# Designing a minibinder against a DUF402 domain-containing protein

The target was a DUF402 domain-containing protein, or possibly one domain of it.

Target sequence: MGRSFAPGEVIVRSEVLDGKEWVVYPVRVVLDAPDLLAVYVHQGTRLTFGGSDFSLGAHPWAASDRFWRSAGVLQLQRPGDWYAVWGRWEGDEFADWYVNFQRPLRRTDRGFATLDLELDLVIPADGSAPRWKDLEEFEARAGRGEFEPEEADAVRRAAREVRDAVGRGRDWWESWRDWRMPEGWSVPGAVELESRSAVE

Starting 85-residue minibinder: GFFNLPDPESYKPKRNPEQDANFLEDLIIMYNYYTEELGRLAERLKESTDPEERKRLIASMKVTVKKIVKILKAFVKLFEEVGKK

Predicted structure:
């Protein structure tokens, strides 16, 4: 049994808060290489939420029957990065890169774990200026201690590096712009939370 | 943000009815989330006696209120554009 996930394989993307799964959903592996994990989130993918016993409370979408309603997205993440880069489409047209600042991916038995850290950068396909999303919200949360100081600093450093890379034409993700979901891939079935007390 | 939720100011009024309905649902989710956040911050402010903490809480509440205002403006714009059909 290899350690790598195969192209087309369905794995679990987890967001872990307080050592527990806050939200999980299935993703389809595009490429699993030593320096890059690329996955695809299908339109219609169902999100499965943890309970309310979290430092930040229940996940904001937990009260609704939430699923991925927009077009599917390509998610690109490298080991050690405090961000992932999402390719987003409107119909058949590539729309933008969405830089999702998050904890570095950690491989798990079922796939990988991360945690969204509020801040995002939108890089439009048409060449217009990149736009920060939720910057004030990120800084407010950091200021009231909702992120460890080291995490907040890591996100700020990563944000500067990404912005500088984009400004210099050194955005490593850009070569993925022409990628398309293979014919025959369909939305995977919902996945369950992993037990907190699971052993073995 | 926590999800692939839209920027409230990015609404494009000429999308199909399904996209309008999806955007409306997203606005409702964000509105509920940030109004609850404002309530939590208000509770912390009521209990705080540290001047520096109070300053930080008030600053956070201002940011939260600004977000709520953007969401409400997006509601108005959505309903105005949908009503033109």
């Amino acid at each position: 049994m290899g350690r790598s996930f195969a192209p087309g394989e369905v794995i679990v993307r987890s967001e872990v808060l307080d050592g527990k799964e806050w939200v999980v959903y299935p993703v389809r592996v595009v490429l699993d290489a030593p320096d890059l994990l690329a996955v695809y989130v299908h339109q219609g993918t169902r999100l499965t939420f943890g309970g309310s016993d979290f430092s930040l409370g229940a996940h904001p979408w937990a009260a609704s029957d939430r699923f991925w309603r927009s077009a599917g997205v390509l998610q690109l993440q490298r080991p050690g990065d405090w961000y992932a880069v999402w390719g987003r489409w409107e119909g058949d047209e590539f729309a933008d890169w969405y830089v999702n600042f998050q904890r570095p991916l950690r491989r798990t038995d079922r796939g990988f774990a991360t945690l969204d850290l509020e801040l995002d950068l939108v890089i439009p396909a048409d060449g217009s200026a990149p736009r920060w999303k939720d910057l004030e919200e990120f800084e407010a949360r950091a200021g009231r201690g909702e992120f460890e100081p080291e995490e907040a600093d890591a996100v700020r450093r990563a944000a500067r590096e990404v912005r500088d890379a984009v400004g210099r034409g050194r955005d490593w993700w850009e070569s993925w712009r022409d990628w398309r979901m293979p014919e025959g891939w369909s939305v995977p079935g919902a996945v369950e939370l992993e037990s907190r007390s699971a052993v073995e | 943000g926590f999800f692939n939720l839209p920027d409230p100011e990015s609404y494009k009024p000429k999308r199909n009815p399904e996209q309008d309905a999806n955007f409306l649902e997203d606005l409702i989710i964000m509105y509920n989330y940030y109004t609850e956040e404002l309530g939590r911050l208000a509770e912390r402010l009521k209990e705080s006696t540290d001047p520096e903490e109070r300053k930080r809480l008030i600053a956070s509440m201002k940011v939260t209120v600004k977000k709520i205002v953007k969401i409400l403006k997006a509601f108005v714009k959505l309903f105005e554009e949908v009503g033109k059909k």

The target site combined a hydrophobic patch around P60 and W61, an acidic cluster including E118 and D120, and flanking arginines such as R69, R141 and R144. The binder met it with an N-terminal loop and two helices. All structures and outcomes here came from computational prediction, with nothing measured at the bench.

Each variant was made from the best design so far, called the reference, and its mutations were carried forward only where stated.

## The N-terminal loop and its supporting helix

F3W/K12R/Y33K changed binder F3, which lay against target H59 and W61, K12, which had no steady partner, and Y33, which touched target P60 and hydrogen-bonded to R141. With these mutations, the binder was predicted to bind much less tightly. No reliable pose emerged. Crowding at position 3 or a lysine beside target R141 could have been responsible.

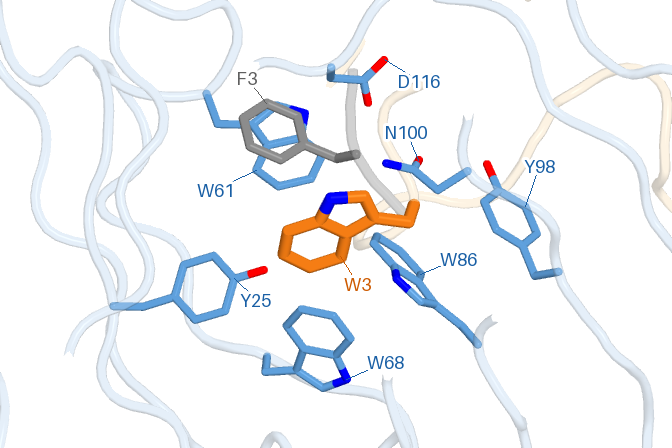
F3W near target W61, W68 and Y98, with the old side chain gray, the new one orange and target residues blue. Here and below, any dashes link polar atoms that lie close in one sampled model; the text follows the consensus of the predictions, so the two can differ.

L5Q replaced a leucine that rested on target W61 and made a backbone hydrogen bond to K133. For this variant, modelled binding was far worse. The binder could not be placed with confidence, suggesting that this arrangement of the loop needed a hydrophobic side chain against W61.

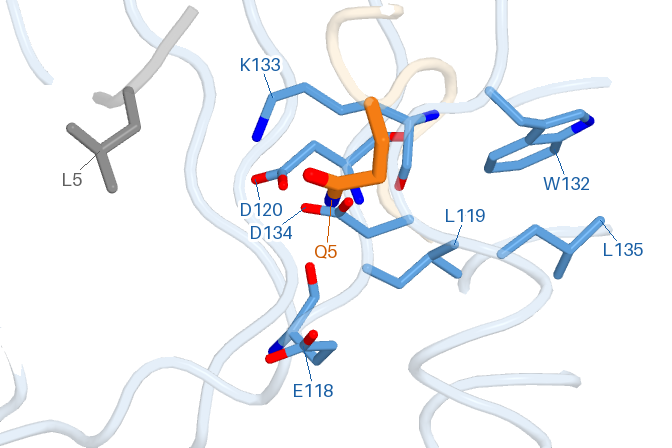
L5Q, laid onto the earlier design's pose, near target E118, K133 and D134.

F3W/N22R/Y34F altered binder F3, beside target W61, along with N22, hydrogen-bonded to target R69, and Y34, which grazed target E118, D134 and E137. For this binder, the combination was predicted to hinder binding severely. The pose was uncertain, but an arginine facing R69 or the bulk of tryptophan may have interfered.

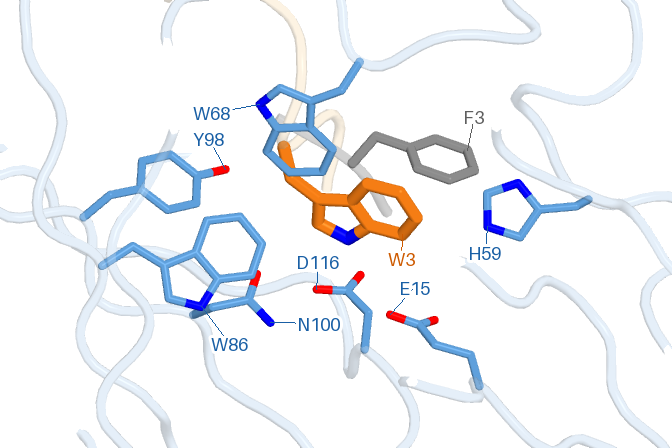
F3W among target H59, W68, W86 and Y98.

P6I replaced a proline that only brushed target K133. The variant seemed, in the prediction, to bind more strongly than the reference, and took its place. I6 settled against target W61 and the loop rearranged: binder F2 gained contacts with target L56 and W61, L5 moved to target W68, and N4 moved to target W86 and Y98. Isoleucine probably both freed the backbone and gave W61 a new hydrophobic partner.

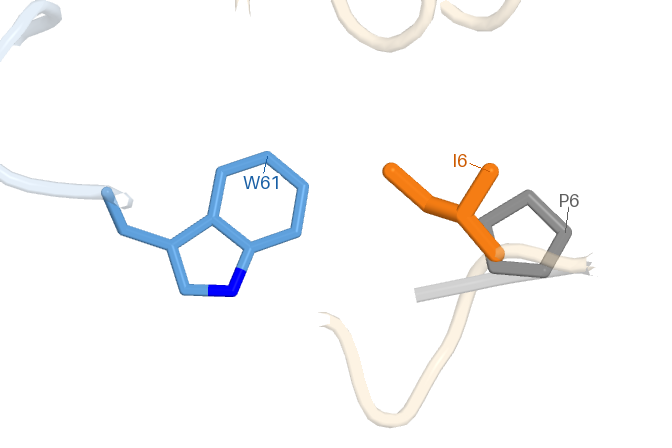
P6I beside target W61.

N4E/D7Y/E37R changed binder N4, which touched target W86 and Y98 and hydrogen-bonded to N100 and D116. It also removed the salt bridges from D7 to target R131 and from E37 to target R141 and R144. With these mutations, the binder was expected to bind far less tightly. No dependable pose was found. Repulsion was plausible, with glutamate near target D116 and arginine facing arginines.

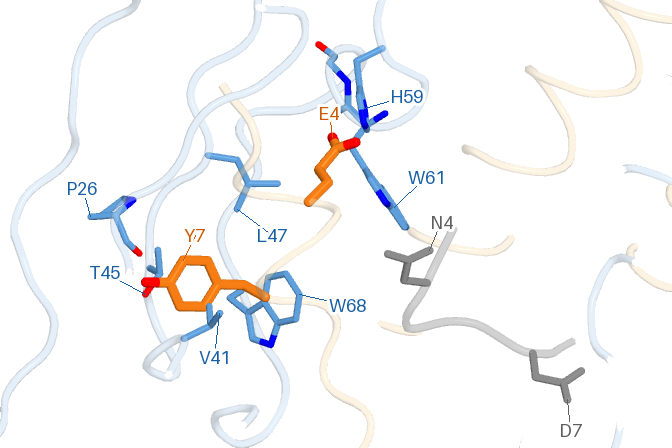
N4E and D7Y, laid onto the earlier design's pose, with target H59, W61 and W68.

G1A/F2I/E25Y altered binder G1, whose backbone bonded to target E118 and D120, F2, nestled among target W22, L56 and P60, and E25, paired with target R69. For this variant, computed binding was much worse. A1 touched target W22 but lost the hydrogen bonds, I2 made only glancing contact, and Y25 had no steady partner. The loop tip appeared to have come unseated, and the first helix also lost bonds to target R141.

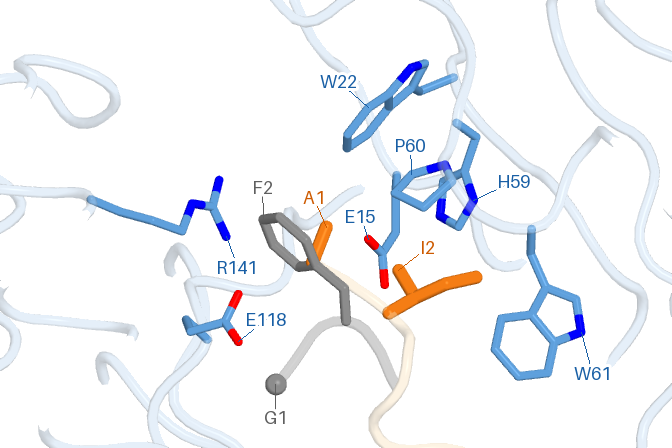
F2I and G1A near target W22, P60, W61 and E118.

## The loop against target W61 and W68

L5Q/I6V/K62I changed binder L5, now on target W68, I6, on target W61, and K62, which had no regular contact. For this binder, the mutations were predicted to help binding, and all were kept. Q5 still lay on W68 but added hydrogen bonds to target R66 and the R69 backbone. V6 stayed on W61, and I62 found no partner.

L5Q alone had been very damaging in the starting design's prediction. The likely difference was that P6I had moved position 5 to where an amide could find partners, although this variant did not isolate the glutamine's contribution.

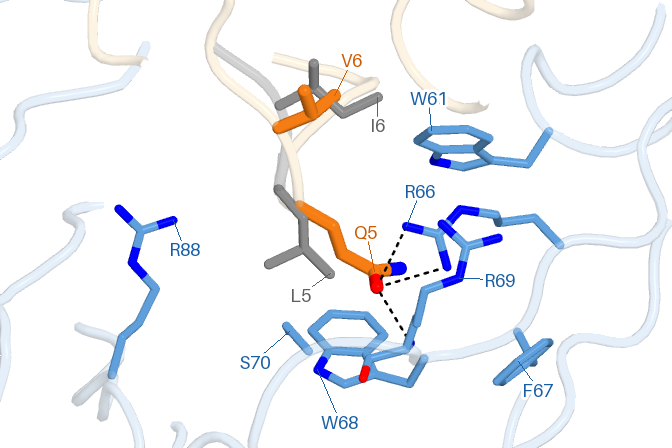
L5Q and I6V with target W61, R66, W68 and R69.

V6I/K14R/R15Y restored isoleucine at the position touching target W61 and changed two loop residues without steady target contacts. The variant seemed to bind more strongly in the model and became the reference. I6 lay against W61, while R14 and Y15 remained unengaged. The larger side chain may have covered W61 better, but the contacts did not explain the gain.

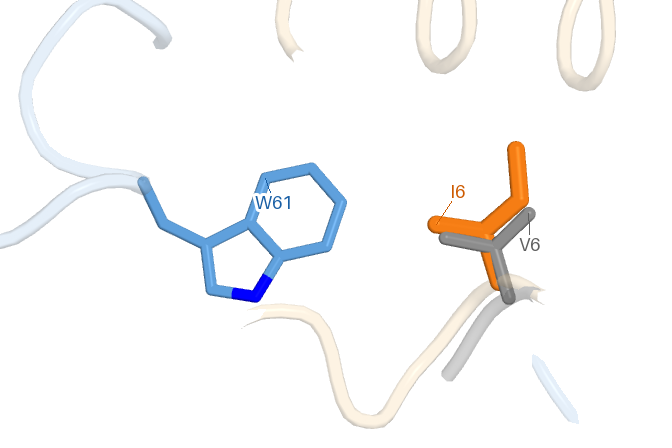
V6I beside target W61.

Q5I replaced the glutamine that rested on target W68 and bonded to the R69 backbone. With Q5I, the binder was predicted to bind much less tightly. Isoleucine kept the W68 contact but could not make the hydrogen bond, and new bonds from binder N4 to target Y98 and D116 did not compensate. This pointed to the amide being valuable in the rearranged loop, though isoleucine's branched shape may also have fitted poorly.

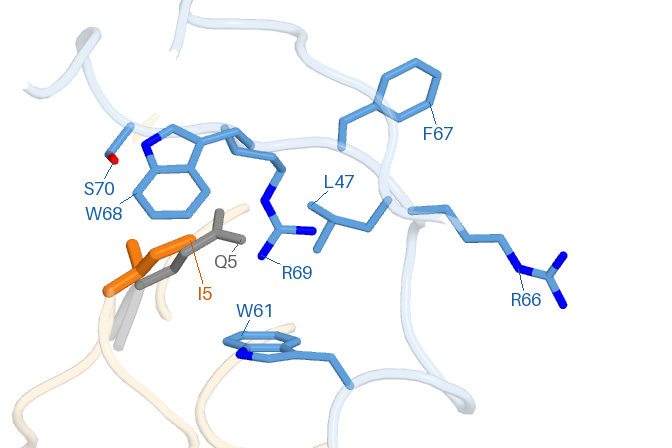
Q5I near target R66, W68 and R69.

## The loop tip and the helix facing target R69

G1N/N22Y/E25Y changed binder G1, at target E118 and D120, and N22 and E25, both polar partners of target R69. For this variant, predicted binding was far worse. N1 added hydrogen bonds to target D116 and D134, Y22 leaned on target F67 and R69, and Y25 touched target S64. This packing probably could not replace the lost hydrogen bonds and salt bridge to R69.

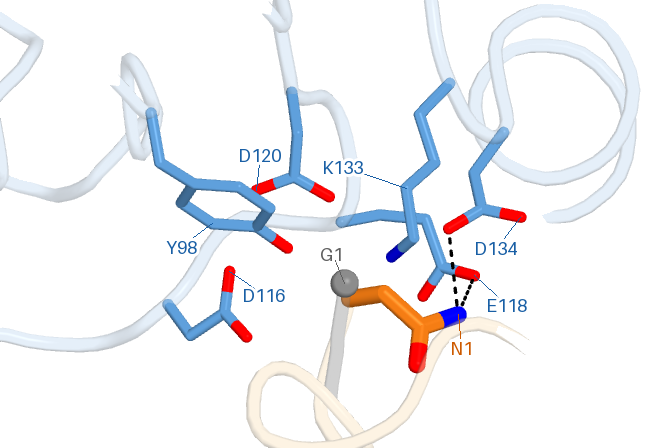
G1N among target D116, E118, D120 and D134.

F2W/D26Y/I29G altered binder F2, enclosed by target W22, L56 and P60, D26, salt-bridged to target R66 and R69, and I29, against target W61 and S64. For this binder, the set was computed to hinder binding greatly. There was no trustworthy pose. Crowding at position 2, lost charge pairing and a helix-weakening glycine were all possible causes.

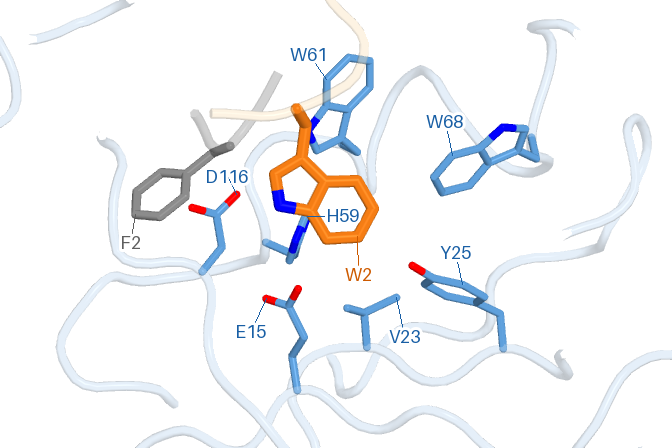
F2W near target H59, W61 and W68.

G1K/Q5V/Y33F changed residues that each made hydrogen bonds: G1 to target E118 and D120, Q5 to target R69, and Y33 to target R141. The variant seemed, as modelled, to bind far less strongly than the reference. Its placement was unresolved. Valine and phenylalanine lacked the polar groups for those bonds, and lysine may have been too large for the tip despite the acidic surroundings.

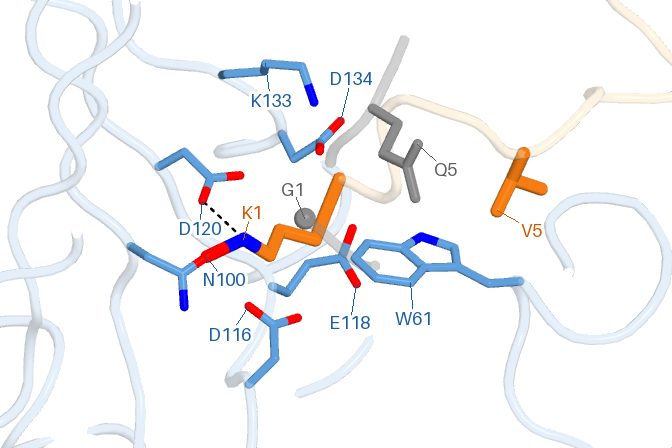
G1K and Q5V with target W61, E118 and D120.

I6Y/E25K/Y34H replaced binder I6, on target W61, E25, paired with target R69, and Y34, which skimmed target E118. With these mutations, the binder was expected to bind much less tightly. No convincing pose remained. Reversing the charge opposite R69 was a likely cost, and tyrosine may not have fitted at position 6.

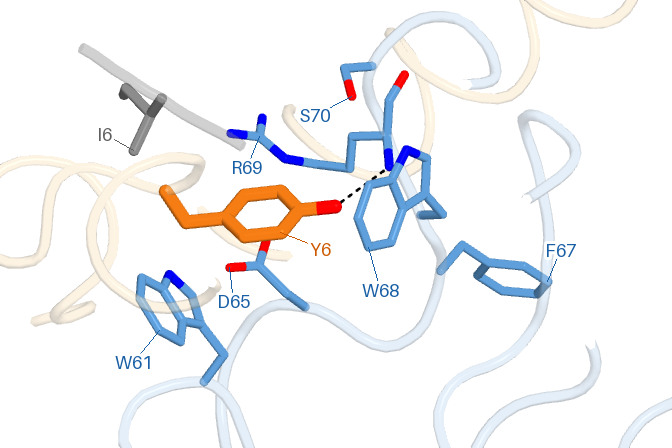
I6Y near target W61, F67 and W68.

G1N/N22H/Y33F altered binder G1, N22 and Y33, hydrogen-bonded respectively to the target's acidic cluster, R69 and R141. For this variant, modelled binding was much worse. N1 again added hydrogen bonds, while H22 and F33 kept only their packing on target R69 and P60. Binder E37 also lost its salt bridge to target R141. Poorer bonding to the arginines was a plausible cause, but N1 may have contributed, since binder F2 lost contact with target E118 in both G1N variants.

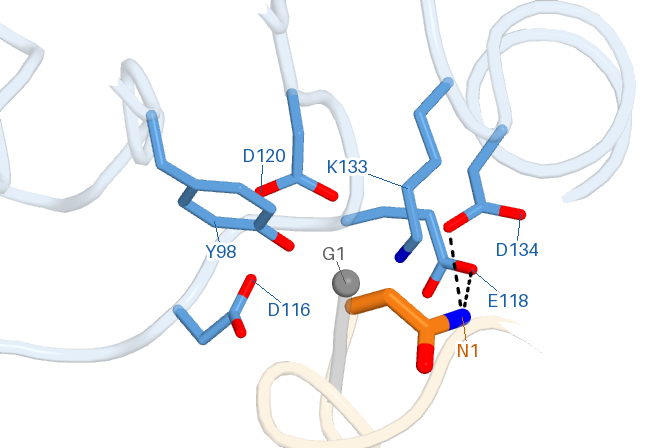
G1N with target Y98, D116, E118 and D134.

## Charged edges and the hydrophobic patch

K12Q changed a lysine that, although unengaged in the starting design, now formed a salt bridge with target E90. For this binder, K12Q was predicted to hinder binding. Q12 had no lasting contact, and a new hydrogen bond from binder S10 to target R131 did not make up the loss. The peripheral charge pair therefore appeared useful.

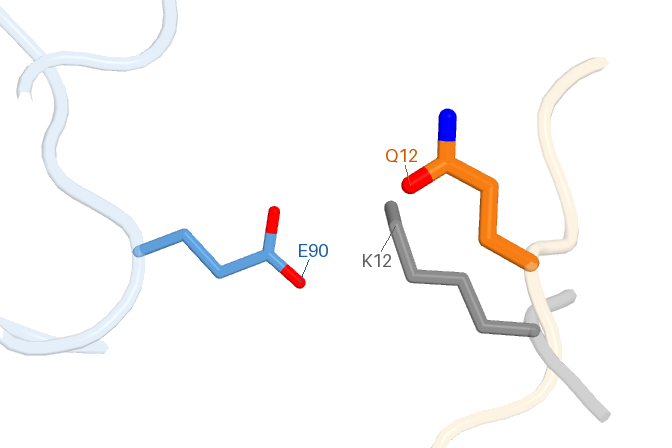
K12Q and target E90.

F3K/Q5L/S60D replaced binder F3, on target P60 and W61, Q5, at target W68 and R69, and S60, hydrogen-bonded to target R144. In the prediction, the variant seemed to bind far less strongly than the reference. The pose was unreliable. Placing a charge on the hydrophobic patch and removing the Q5 amide probably outweighed any attraction between the new aspartate and R144.

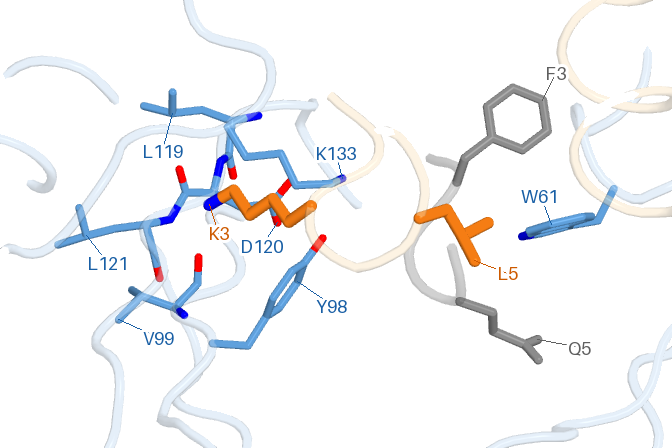
Q5L and F3K, laid onto the earlier design's pose, near target W61, Y98 and D120.

F3Y/D7K/N22L changed binder F3, against target P60 and W61, D7, paired with target R131, and N22, bonded to target R69. With these mutations, the binder was computed to bind far less tightly. Its contacts could not be assigned. K7 may have repelled R131, leucine offered R69 no side-chain hydrogen bond, and the effect of the added hydroxyl at position 3 could not be separated from these.

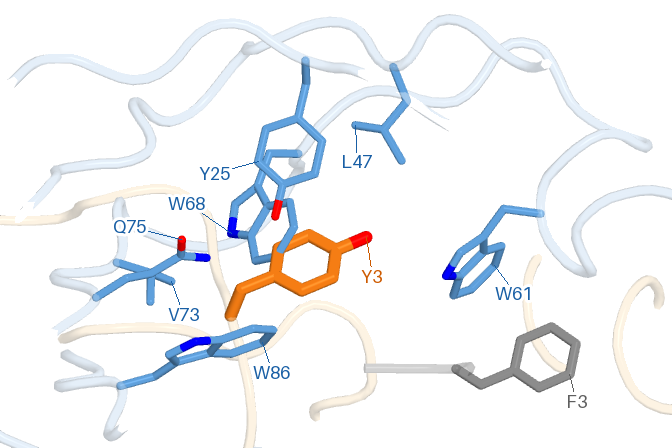
F3Y, laid onto the earlier design's pose, near target W61, W68 and W86.

## The whole interface

The best design was the V6I/K14R/R15Y variant, which differed from the start by L5Q/P6I/K14R/R15Y/K62I. It was predicted to bind far better than the starting design, with a confidently modelled interface.

Final sequence: GFFNQIDPESYKPRYNPEQDANFLEDLIIMYNYYTEELGRLAERLKESTDPEERKRLIASMIVTVKKIVKILKAFVKLFEEVGKK

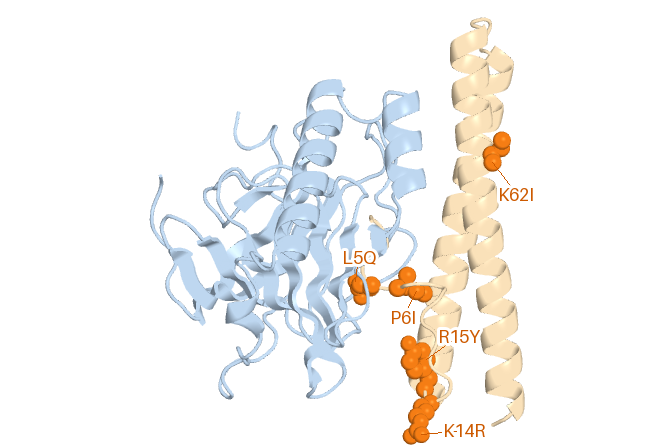
The final complex, with the target pale blue, the binder pale orange and side chains that differ from the start as orange spheres.

The predictions favored a closely fitted N-terminal loop on the binder: glycine at position 1 by the target's acidic cluster, phenylalanines at 2 and 3 around target P60, and an aliphatic residue such as isoleucine at 6 on target W61. Glutamine was favored at 5, but only once the loop had shifted it toward target W68 and R69. Binder positions 14, 15 and 62 showed no direct role.

Around that loop, the predictions favored complementary charges and hydrogen bonds. Binder D7 and K12 paired with target R131 and E90, binder N22, E25 and D26 surrounded target R69, and binder Y33, E37 and S60 held target R141 or R144. Of these, only K12 was mutated alone, so the other preferences were less certain. The changes to avoid, judging mostly from combined mutations, were extra bulk at positions 1 to 3, positive charges facing the target's arginines, and trading hydrogen bonds or salt bridges for packing alone.